Editing a nanobody against a bacterial heme-binding protein

The target, a bacterial heme-binding protein: MITVVDDGGQLIYLERSDGAASGMVDASIKKAKSAALYGFSTKALEQQIVQGHPGFQNLPDILPIEGGVPVVINGQLAGAVGVAGGASVDDGAFAEKIAAALKTGN

The starting nanobody, numbered sequentially rather than by an antibody scheme: QVQLQESGGGLVQPGGSLRLSCAASGSDISRDPAGWYRQVPGKERELVATINSLGRTFFADSARGRFTISRGNAKNTVYLQMNNLKPEDTAVYYCWSYSIEESEEFTWGQGTQVTVSS

Predicted complex (target, then binder):
């Protein structure tokens, strides 16, 4: 499940995997929106929460699970990618690849 | 590497105001997400405010309407303006920033004490 949003968290692109549950669609959208609204990866956010900063969970429109990655072009936030449906580390790695490709215009 | 230094804390009466500063050095944080976190003695740590690279802000419910977060004219400073302060706001306030392109990690300051009491 792949979601791409703009810098305001608005949907640009959604790609649904075969058999993806609506919960995975929601997760992918929320991961993308989290990264877009705040500008940090959901992996870094998850790490802050487990490292003793649980207050980050109180940010609106947030899903602090690895898989959301901001897209930064010329030092400026341009949007974000959210990936859900696999293990979090695999989702995060895939999201990073997509974000890198969007950065370069591929 | 970015380093963050807070200042502007102190003792203030209830209803008063303080402006905290978070000065960055070693790297430009003007396009990085940043924010403020506080530790009330004996209680859980609390996220107070964030500002993203586009200037969009978010606040904890306890701070909404009373606090403002902004970036300074010099671009490498983040401010927390705290108005109508209450004893419950007594805490050590830490600033943080997130390196959006370089390390992709959070950096934290050392903290500045704010005390609100009669």
């Amino acid at each position: 499940m792949i979601t791409v949003v703009d810098d305001g968290g608005q949907l640009i692109y959604l790609e649904r995997s075969d058999g993806a549950a609506s919960g995975m669609v929601d997760a992918s959208i929320k991961k993308a929106k989290s990264a877009a609204l705040y500008g940090f990866s959901t992996k870094a956010l998850e790490q802050q929460i487990v490292q003793g900063h649980p207050g980050f969970q109180n940010l609106p429109d947030i899903l602090p699970i690895e898989g959301g990655v901001p897209v930064v072009i010329n030092g400026q936030l341009a949007g974000a990618v959210g990936v859900a449906g696999g293990a979090s580390v695999d989702d995060g790695a895939f999201a990073e690849k997509i974000a890198a490709a969007l950065k370069t215009g591929n | 590497q970015v380093q963050l230094q807070e200042s502007g804390g102190g003792l203030v009466q209830p209803g008063g105001s303080l402006r905290l500063s978070c000065a960055a050095s070693g790297s430009d944080i003007s396009r990085d997400p940043a924010g403020w976190y506080r530790q009330v003695p004996g209680k859980e740590r609390e996220l107070v405010a964030t500002i993203n690279s586009l200037g969009r802000t978010f606040f904890a419910d306890s701070a909404r309407g009373r606090f403002t977060i902004s970036r300074g004219n010099a671009k490498n400073t983040v401010y927390l303006q705290m108005n109508n302060l209450k004893p419950e706001d007594t805490a050590v306030y830490y600033c943080w920033s997130y390196s959006i392109e370089e390390s992709e990690e959070f950096t934290w300051g050392q903290g500045t004490q704010v005390t609100v009491s009669s």

All structures and binding effects here were predicted from computer-generated interfaces, not measured.

The first candidate was Trp96Val + Phe106Ile, both in the binder's CDR3. Trp96 had rested on the target's Phe40 and Phe56, and Phe106 on those same rings plus Ala44 and Gln48. The variant's predicted grip was far looser than that of the starting design, which remained the reference. No reliable bound arrangement emerged. The smaller side chains probably left an aromatic cluster underfilled.

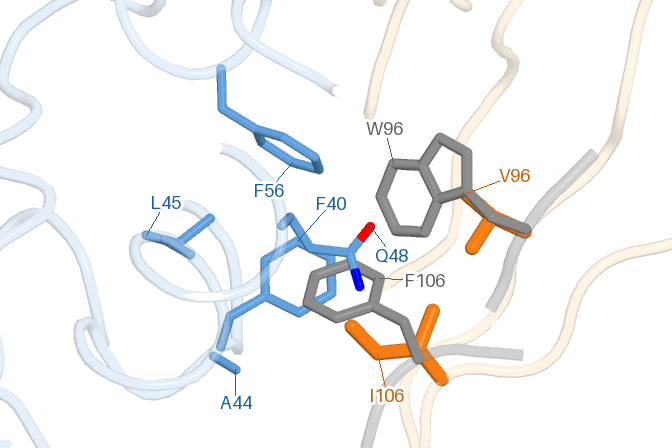
Trp96Val + Phe106Ile near target Phe40, Ala44, Gln48 and Phe56, with old side chains gray, new ones orange and target residues blue. Each close-up shows one of several predicted models, with close polar atoms joined by dashes; the text goes by what most predictions agree on, which may be fewer bonds.

Phe106Val changed only the ring lying against target Phe40, Ala44, Gln48 and Phe56. Against the reference, it was predicted to make a poorer binder. The model could not place this variant with confidence. Valine is hydrophobic but short, so this site probably needs reach and a broad face as well as a nonpolar surface.

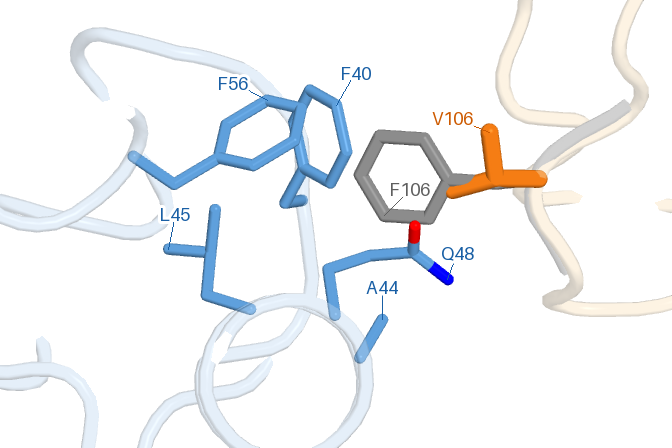
Phe106Val beside target Phe40, Ala44, Gln48 and Phe56.

Ser53Leu + Phe58Leu moved to CDR2, where Ser53 had grazed target Leu77 and Phe58 had lain on target Tyr38 and Pro60. The pair impaired predicted binding. Leu53 reached target Gln76 and Leu77, but Leu58 kept only Tyr38, while binder Leu54 lost target Gln76 and binder Tyr98 lost target Gly39. Either crowding at 53 or losing the ring against the proline could have been responsible.

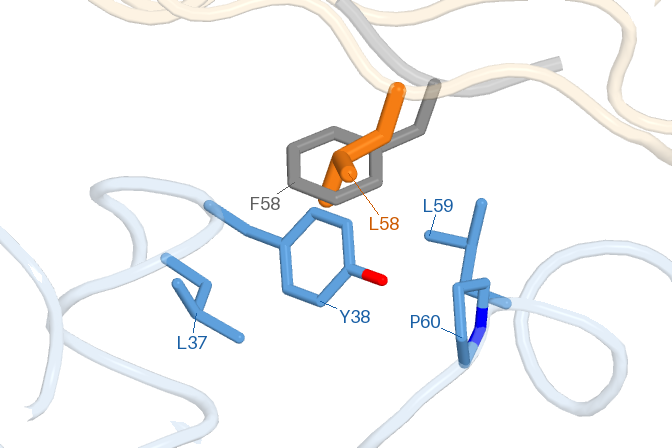
Phe58Leu near target Tyr38, Leu59 and Pro60.

Next came Leu54Ala + Tyr98Arg. In CDR2, Leu54 had touched target Asp7, Gln76 and Leu77. In CDR3, Tyr98 had covered target Gly39, Phe40 and Ala44 and hydrogen-bonded to the Ser41 backbone. The edits likely disfavored complex formation severely, and no dependable pose was found. One removed packing surface and the other brought charge to a largely nonpolar patch, but their effects could not be separated.

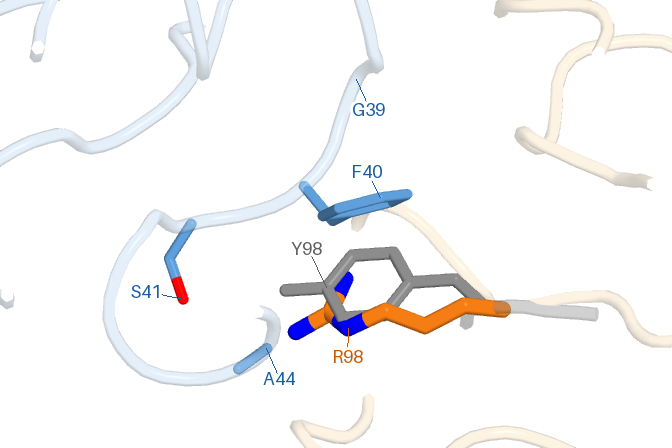
Tyr98Arg beside target Gly39, Phe40, Ser41 and Ala44.

Leu54Lys + Trp96Thr replaced the leucine on target Asp7, Gln76 and Leu77 and the tryptophan on target Phe40 and Phe56. Binding was expected to be much poorer. With the pose uncertain, there was no evidence that lysine paired with Asp7. Threonine's inability to cover two aromatic rings was one plausible cause.

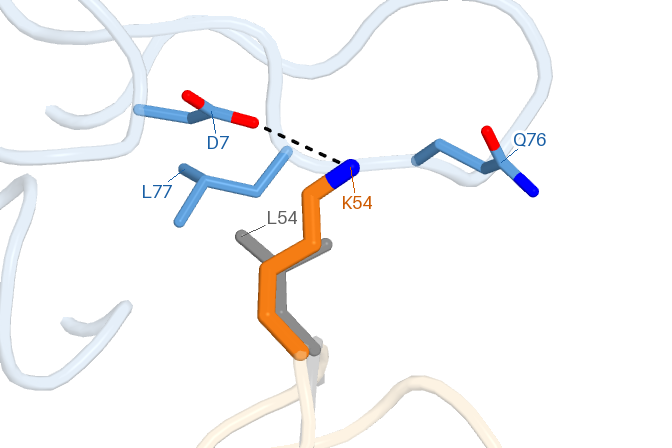
Leu54Lys near target Asp7, Gln76 and Leu77.

Phe58Tyr + Glu104Gln altered the ring on target Tyr38 and Pro60 and a CDR3 glutamate that had sat near the target's Glu96. The modelled grip was tighter, and this candidate became the reference. Tyr58 lay on target Leu59 and Pro60, and Gln104 brushed target Ala44. Binder Arg45 gained a hydrogen bond to target His53, binder Ile100 reached target Pro70, and binder Glu101 formed a salt bridge with target Lys103, although binder Leu54 lost target Gln76. Relief of repulsion between the glutamates may have helped, as may the reseated ring.

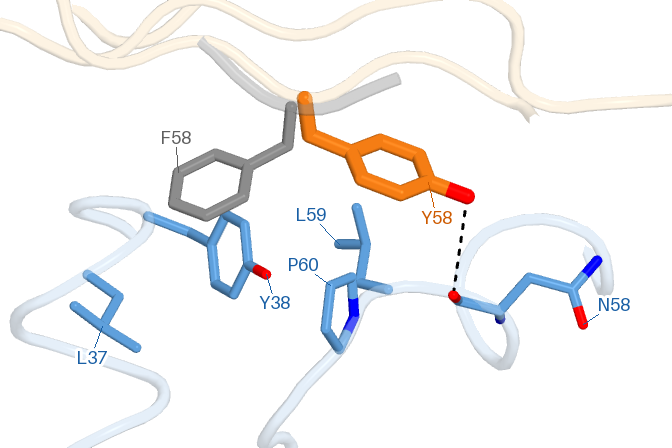
Phe58Tyr near target Tyr38, Leu59 and Pro60.

Tyr98Leu removed the ring that spanned target Gly39, Phe40 and Ala44, along with its hydrogen bond to the Ser41 backbone. The prediction was a poorer binder than the new reference. Leu98 held only Phe40, and binder Ile100 came off target Gly39 and Pro70. Binder Gln104 picked up target Ser41 and binder Glu101 reached target Gly75, evidently without compensating. Tyrosine's breadth probably supported the neighboring loop as well as its own contacts.

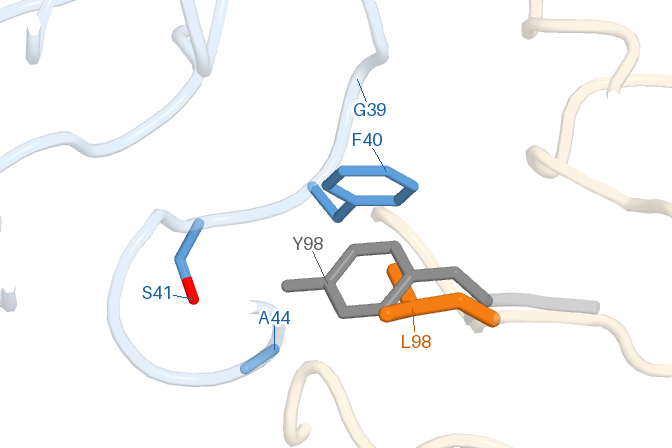
Tyr98Leu beside target Gly39, Phe40, Ser41 and Ala44.

Trp96Val was then tried alone, shrinking the side chain on target Phe40 and Phe56. It badly impaired predicted binding, leaving no trustworthy pose. This edit was therefore sufficient for a large loss, consistent with both earlier pairs that replaced Trp96. The wide indole ring likely filled space that a small branched residue could not.

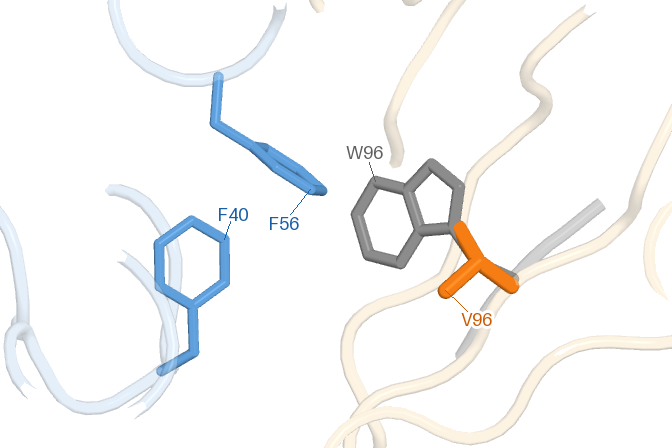
Trp96Val against target Phe40 and Phe56.

Ser53Phe + Arg56His changed two CDR2 residues. Ser53 had only skimmed target Leu77, while Arg56 had hydrogen-bonded to the backbone of target Asp7. The pair likely disfavored complex formation. Phe53 met target Gln76, but His56 found no lasting partner. Binder Pro33 and Ile100 gained target Tyr38 and Leu77, respectively, while binder Leu54 lost Asp7 and the Glu101 salt bridge disappeared. Bulk at 53 had again accompanied a loss, though histidine's shorter reach could also explain it.

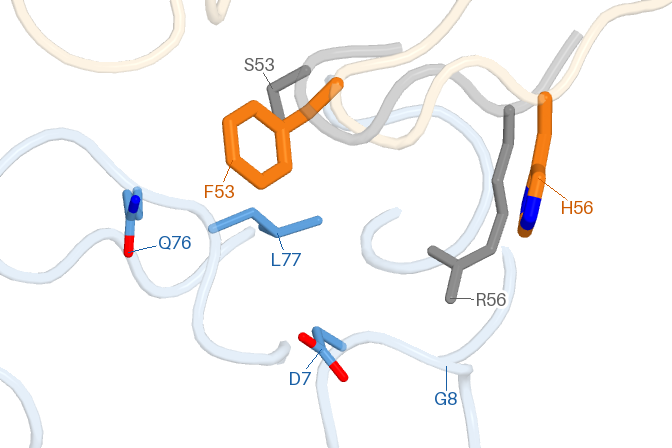
Ser53Phe + Arg56His near target Asp7, Gln76 and Leu77.

Ile100Gln + Phe106Ala edited CDR3, where Ile100 had touched target Gly39, Pro70 and Val72, and Phe106 had sat among target Phe40, Ala44, Gln48 and Phe56. Binding was expected to be far poorer, and the complex could not be modelled reliably. Since valine at 106 had already hurt by itself, the still smaller alanine was the natural suspect, but glutamine's share remained unknown.

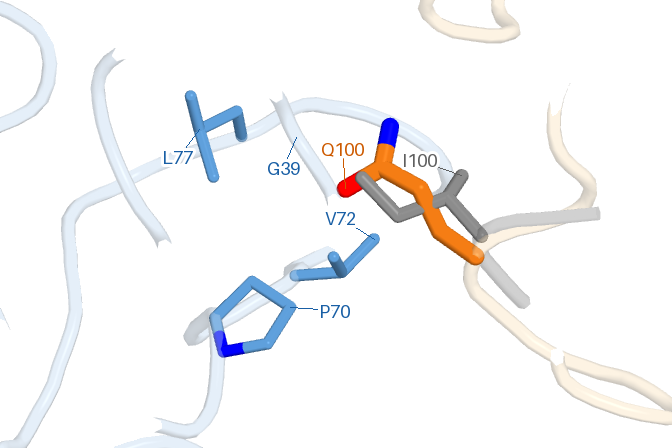
Ile100Gln near target Gly39, Pro70, Val72 and Leu77.

Gln104Arg replaced a binder residue in only faint contact with target Ala44. The predicted grip was about the same, so the reference was kept. Arg104 formed a salt bridge with target Glu96, and binder Arg31 reached target Gly75. A surface charge pair can yield little because both partners must give up water and mobility, which may have been the case here.

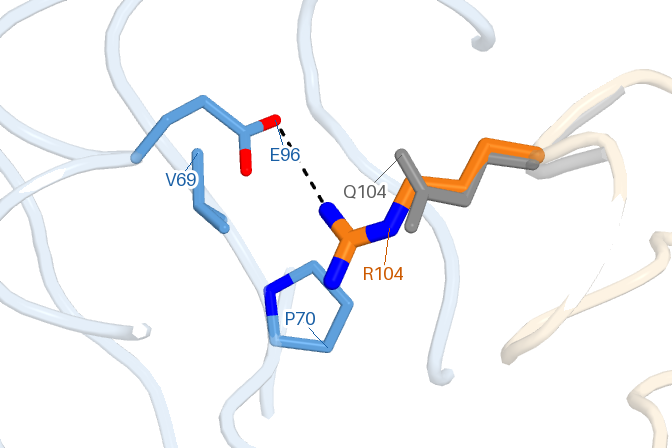
Gln104Arg near target Val69, Pro70 and Glu96.

Tyr58Phe + Ile100Arg changed the binder's contacts with target Leu59 and Pro60 and with target Gly39, Pro70 and Val72. Predicted binding was essentially unchanged, and neither edit was retained. Phe58 kept both partners. Arg100 lay along Pro70 and Val72, hydrogen-bonded to the Pro70 backbone and paired with target Glu96. Binder Arg31 gained target Gly75, while binder Arg45 lost its bond to target His53. The edits may have offset each other, or each may have mattered little.

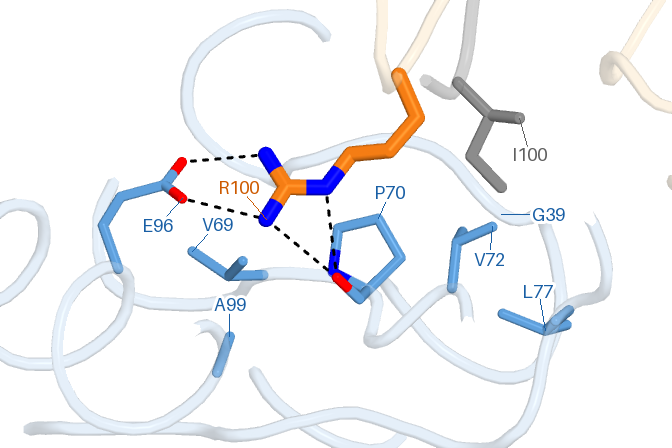
Ile100Arg near target Pro70, Val72 and Glu96.

Tyr98Gln + Phe106Tyr altered two binder rings that shared target Phe40 and Ala44, with Tyr98 also contacting Gly39 and Ser41, and Phe106 contacting Gln48 and Phe56. The pair sharply impaired predicted binding, and no convincing pose resulted. Losing the ring at 98 fitted the earlier leucine result. A hydroxyl at 106 might also have been awkward to bury, but it was not tested alone.

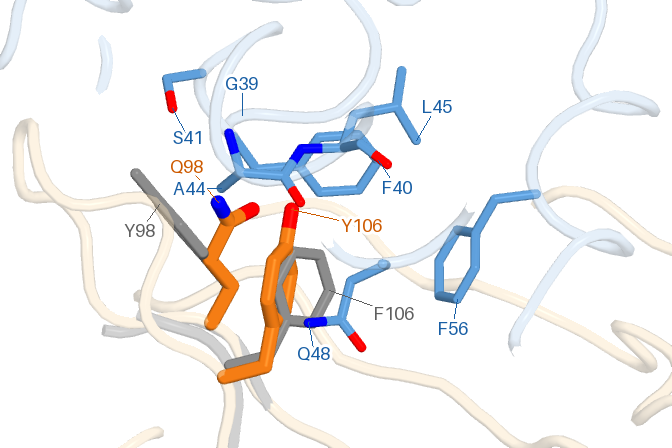
Tyr98Gln + Phe106Tyr laid onto the reference pose, near target Phe40, Ala44, Gln48 and Phe56.

Tyr58Gln exchanged the ring on target Leu59 and Pro60 for a flexible polar chain. It likely disfavored complex formation. Gln58 touched target Tyr38 instead. Binder Leu54 regained target Gln76, but binder Arg45 lost its bond to target His53 and binder Leu47 left target Gly55. Like leucine earlier, glutamine missed Pro60, suggesting that a flat aromatic face suited the proline best.

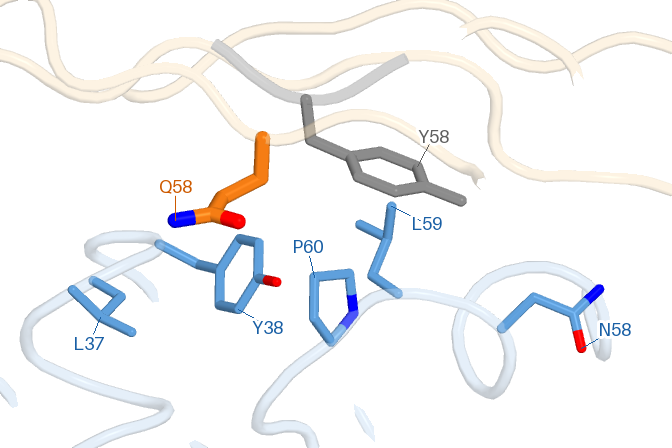
Tyr58Gln near target Tyr38, Leu59 and Pro60.

Ser53Gly removed the small CDR2 side chain that grazed target Leu77. Binding was expected to be better, and this became the reference. Gly53 made no persistent contact itself, but binder Leu54 recovered target Gln76 and binder Ile100 reached Leu77, while the bond from binder Arg45 to target His53 was lost. Extra room or backbone freedom probably let the neighbors settle, which would also fit the poorer predictions for pairs carrying leucine or phenylalanine here.

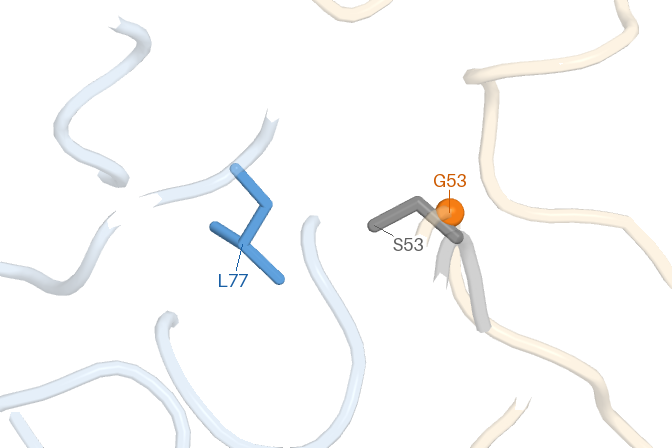
Ser53Gly beside target Leu77.

Leu54Ala + Tyr58Phe trimmed the binder side chains on target Asp7, Gln76 and Leu77 and on target Leu59 and Pro60. The modelled grip was looser. Ala54 lost steady contact, Phe58 lay on target Tyr38 and Pro60, and binder Ile100 left Leu77. The missing leucine packing offered the simplest explanation, though the lost hydroxyl may have contributed.

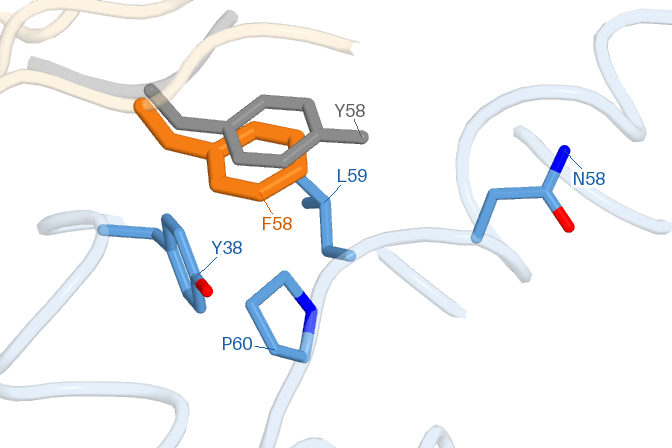
Tyr58Phe near target Tyr38, Leu59 and Pro60.

Glu102Asp shortened a CDR3 residue with no regular partner on the target. The binder was predicted to perform about as before, and the edit was not kept. Asp102 also stayed clear of the target, although binder Trp108 lost its packing on target Gln48. Keeping the same charge outside the interface probably changed little.

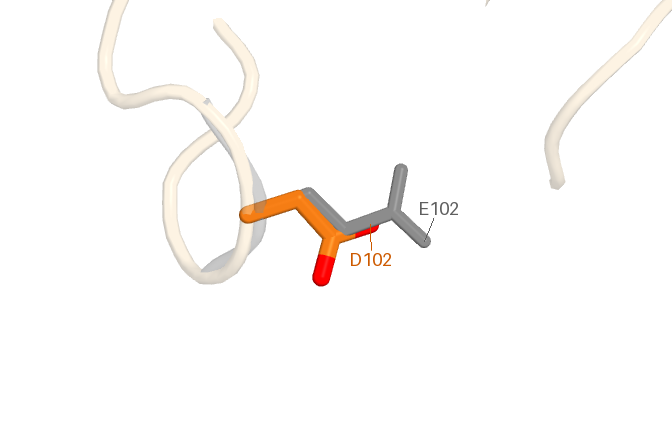
Glu102Asp, with no target residue close enough to be drawn.

Asp32Asn + Ile100Glu combined a CDR1 position lacking stable target contact with the isoleucine on target Gly39, Pro70, Val72 and Leu77. The pair improved predicted binding and became the reference. Asn32 remained out of contact, Glu100 kept only Pro70 and Val72, and binder Arg31 gained target Gly75. These contacts did not explain the gain. Removing the charge at 32 may have helped CDR1 settle, but neither edit was isolated.

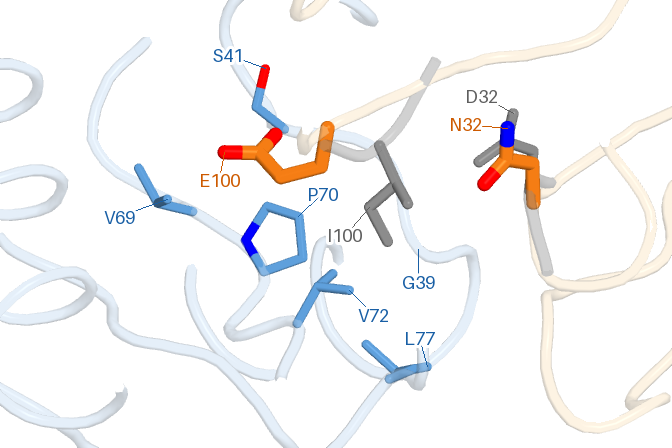
Asp32Asn + Ile100Glu near target Gly39, Pro70, Val72 and Leu77.

Tyr58Phe + Glu100Arg changed the binder residues on target Leu59 and Pro60 and on target Pro70 and Val72. The pair likely disfavored complex formation. All that packing survived, and Arg100 added a hydrogen bond to the Pro70 backbone and a salt bridge to target Glu96, so the contacts gave no clear cause. The same two residues had earlier matched a reference carrying Ile100 but fell short of this one.

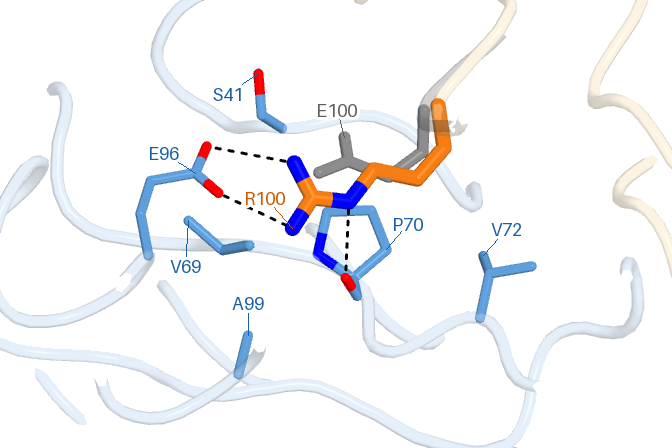
Glu100Arg near target Pro70, Val72 and Glu96.

The best design carried Asp32Asn + Ser53Gly + Phe58Tyr + Ile100Glu + Glu104Gln. It was predicted to bind far better than the start, with a confidently modelled interface.

Its sequence: QVQLQESGGGLVQPGGSLRLSCAASGSDISRNPAGWYRQVPGKERELVATINGLGRTYFADSARGRFTISRGNAKNTVYLQMNNLKPEDTAVYYCWSYSEEESQEFTWGQGTQVTVSS

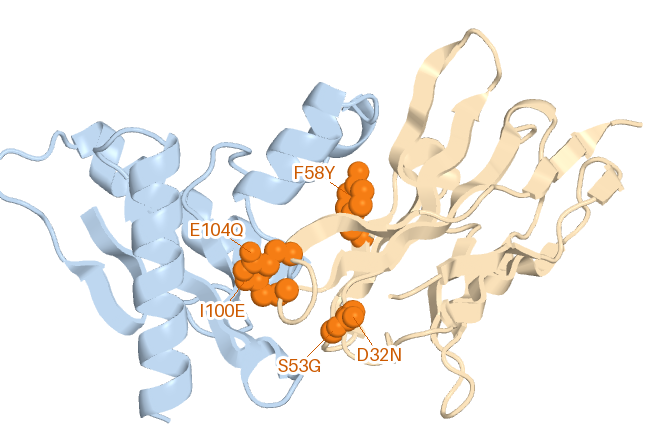
The whole final complex, with the target pale blue, the binder pale orange and the side chains that differ from the start as orange spheres.

The predictions favor a binder that covers the target's Phe40 and Phe56, and nearby Ala44, with large aromatic side chains: Trp96, Tyr98 and Phe106. Every candidate that shrank one of these fared worse. The binder's framework residues Tyr37, Leu47 and Trp108 also surrounded Phe56 in the model, though they were never varied.

In CDR2, the predictions favor an aromatic ring at 58 against target Leu59 and Pro60, glycine rather than bulk at 53, and, on the evidence of paired edits only, leucine at 54 against target Asp7, Gln76 and Leu77. Binder position 100 appears more tolerant, since isoleucine, arginine and glutamate all lay along target Pro70 and Val72. The best design paired glutamate there with Asn32, and had neutral glutamine at 104 in place of an acid near target Glu96. The predictions argue against giving up aromatic packing, and against relying on added salt bridges to Glu96, which never came with an improvement.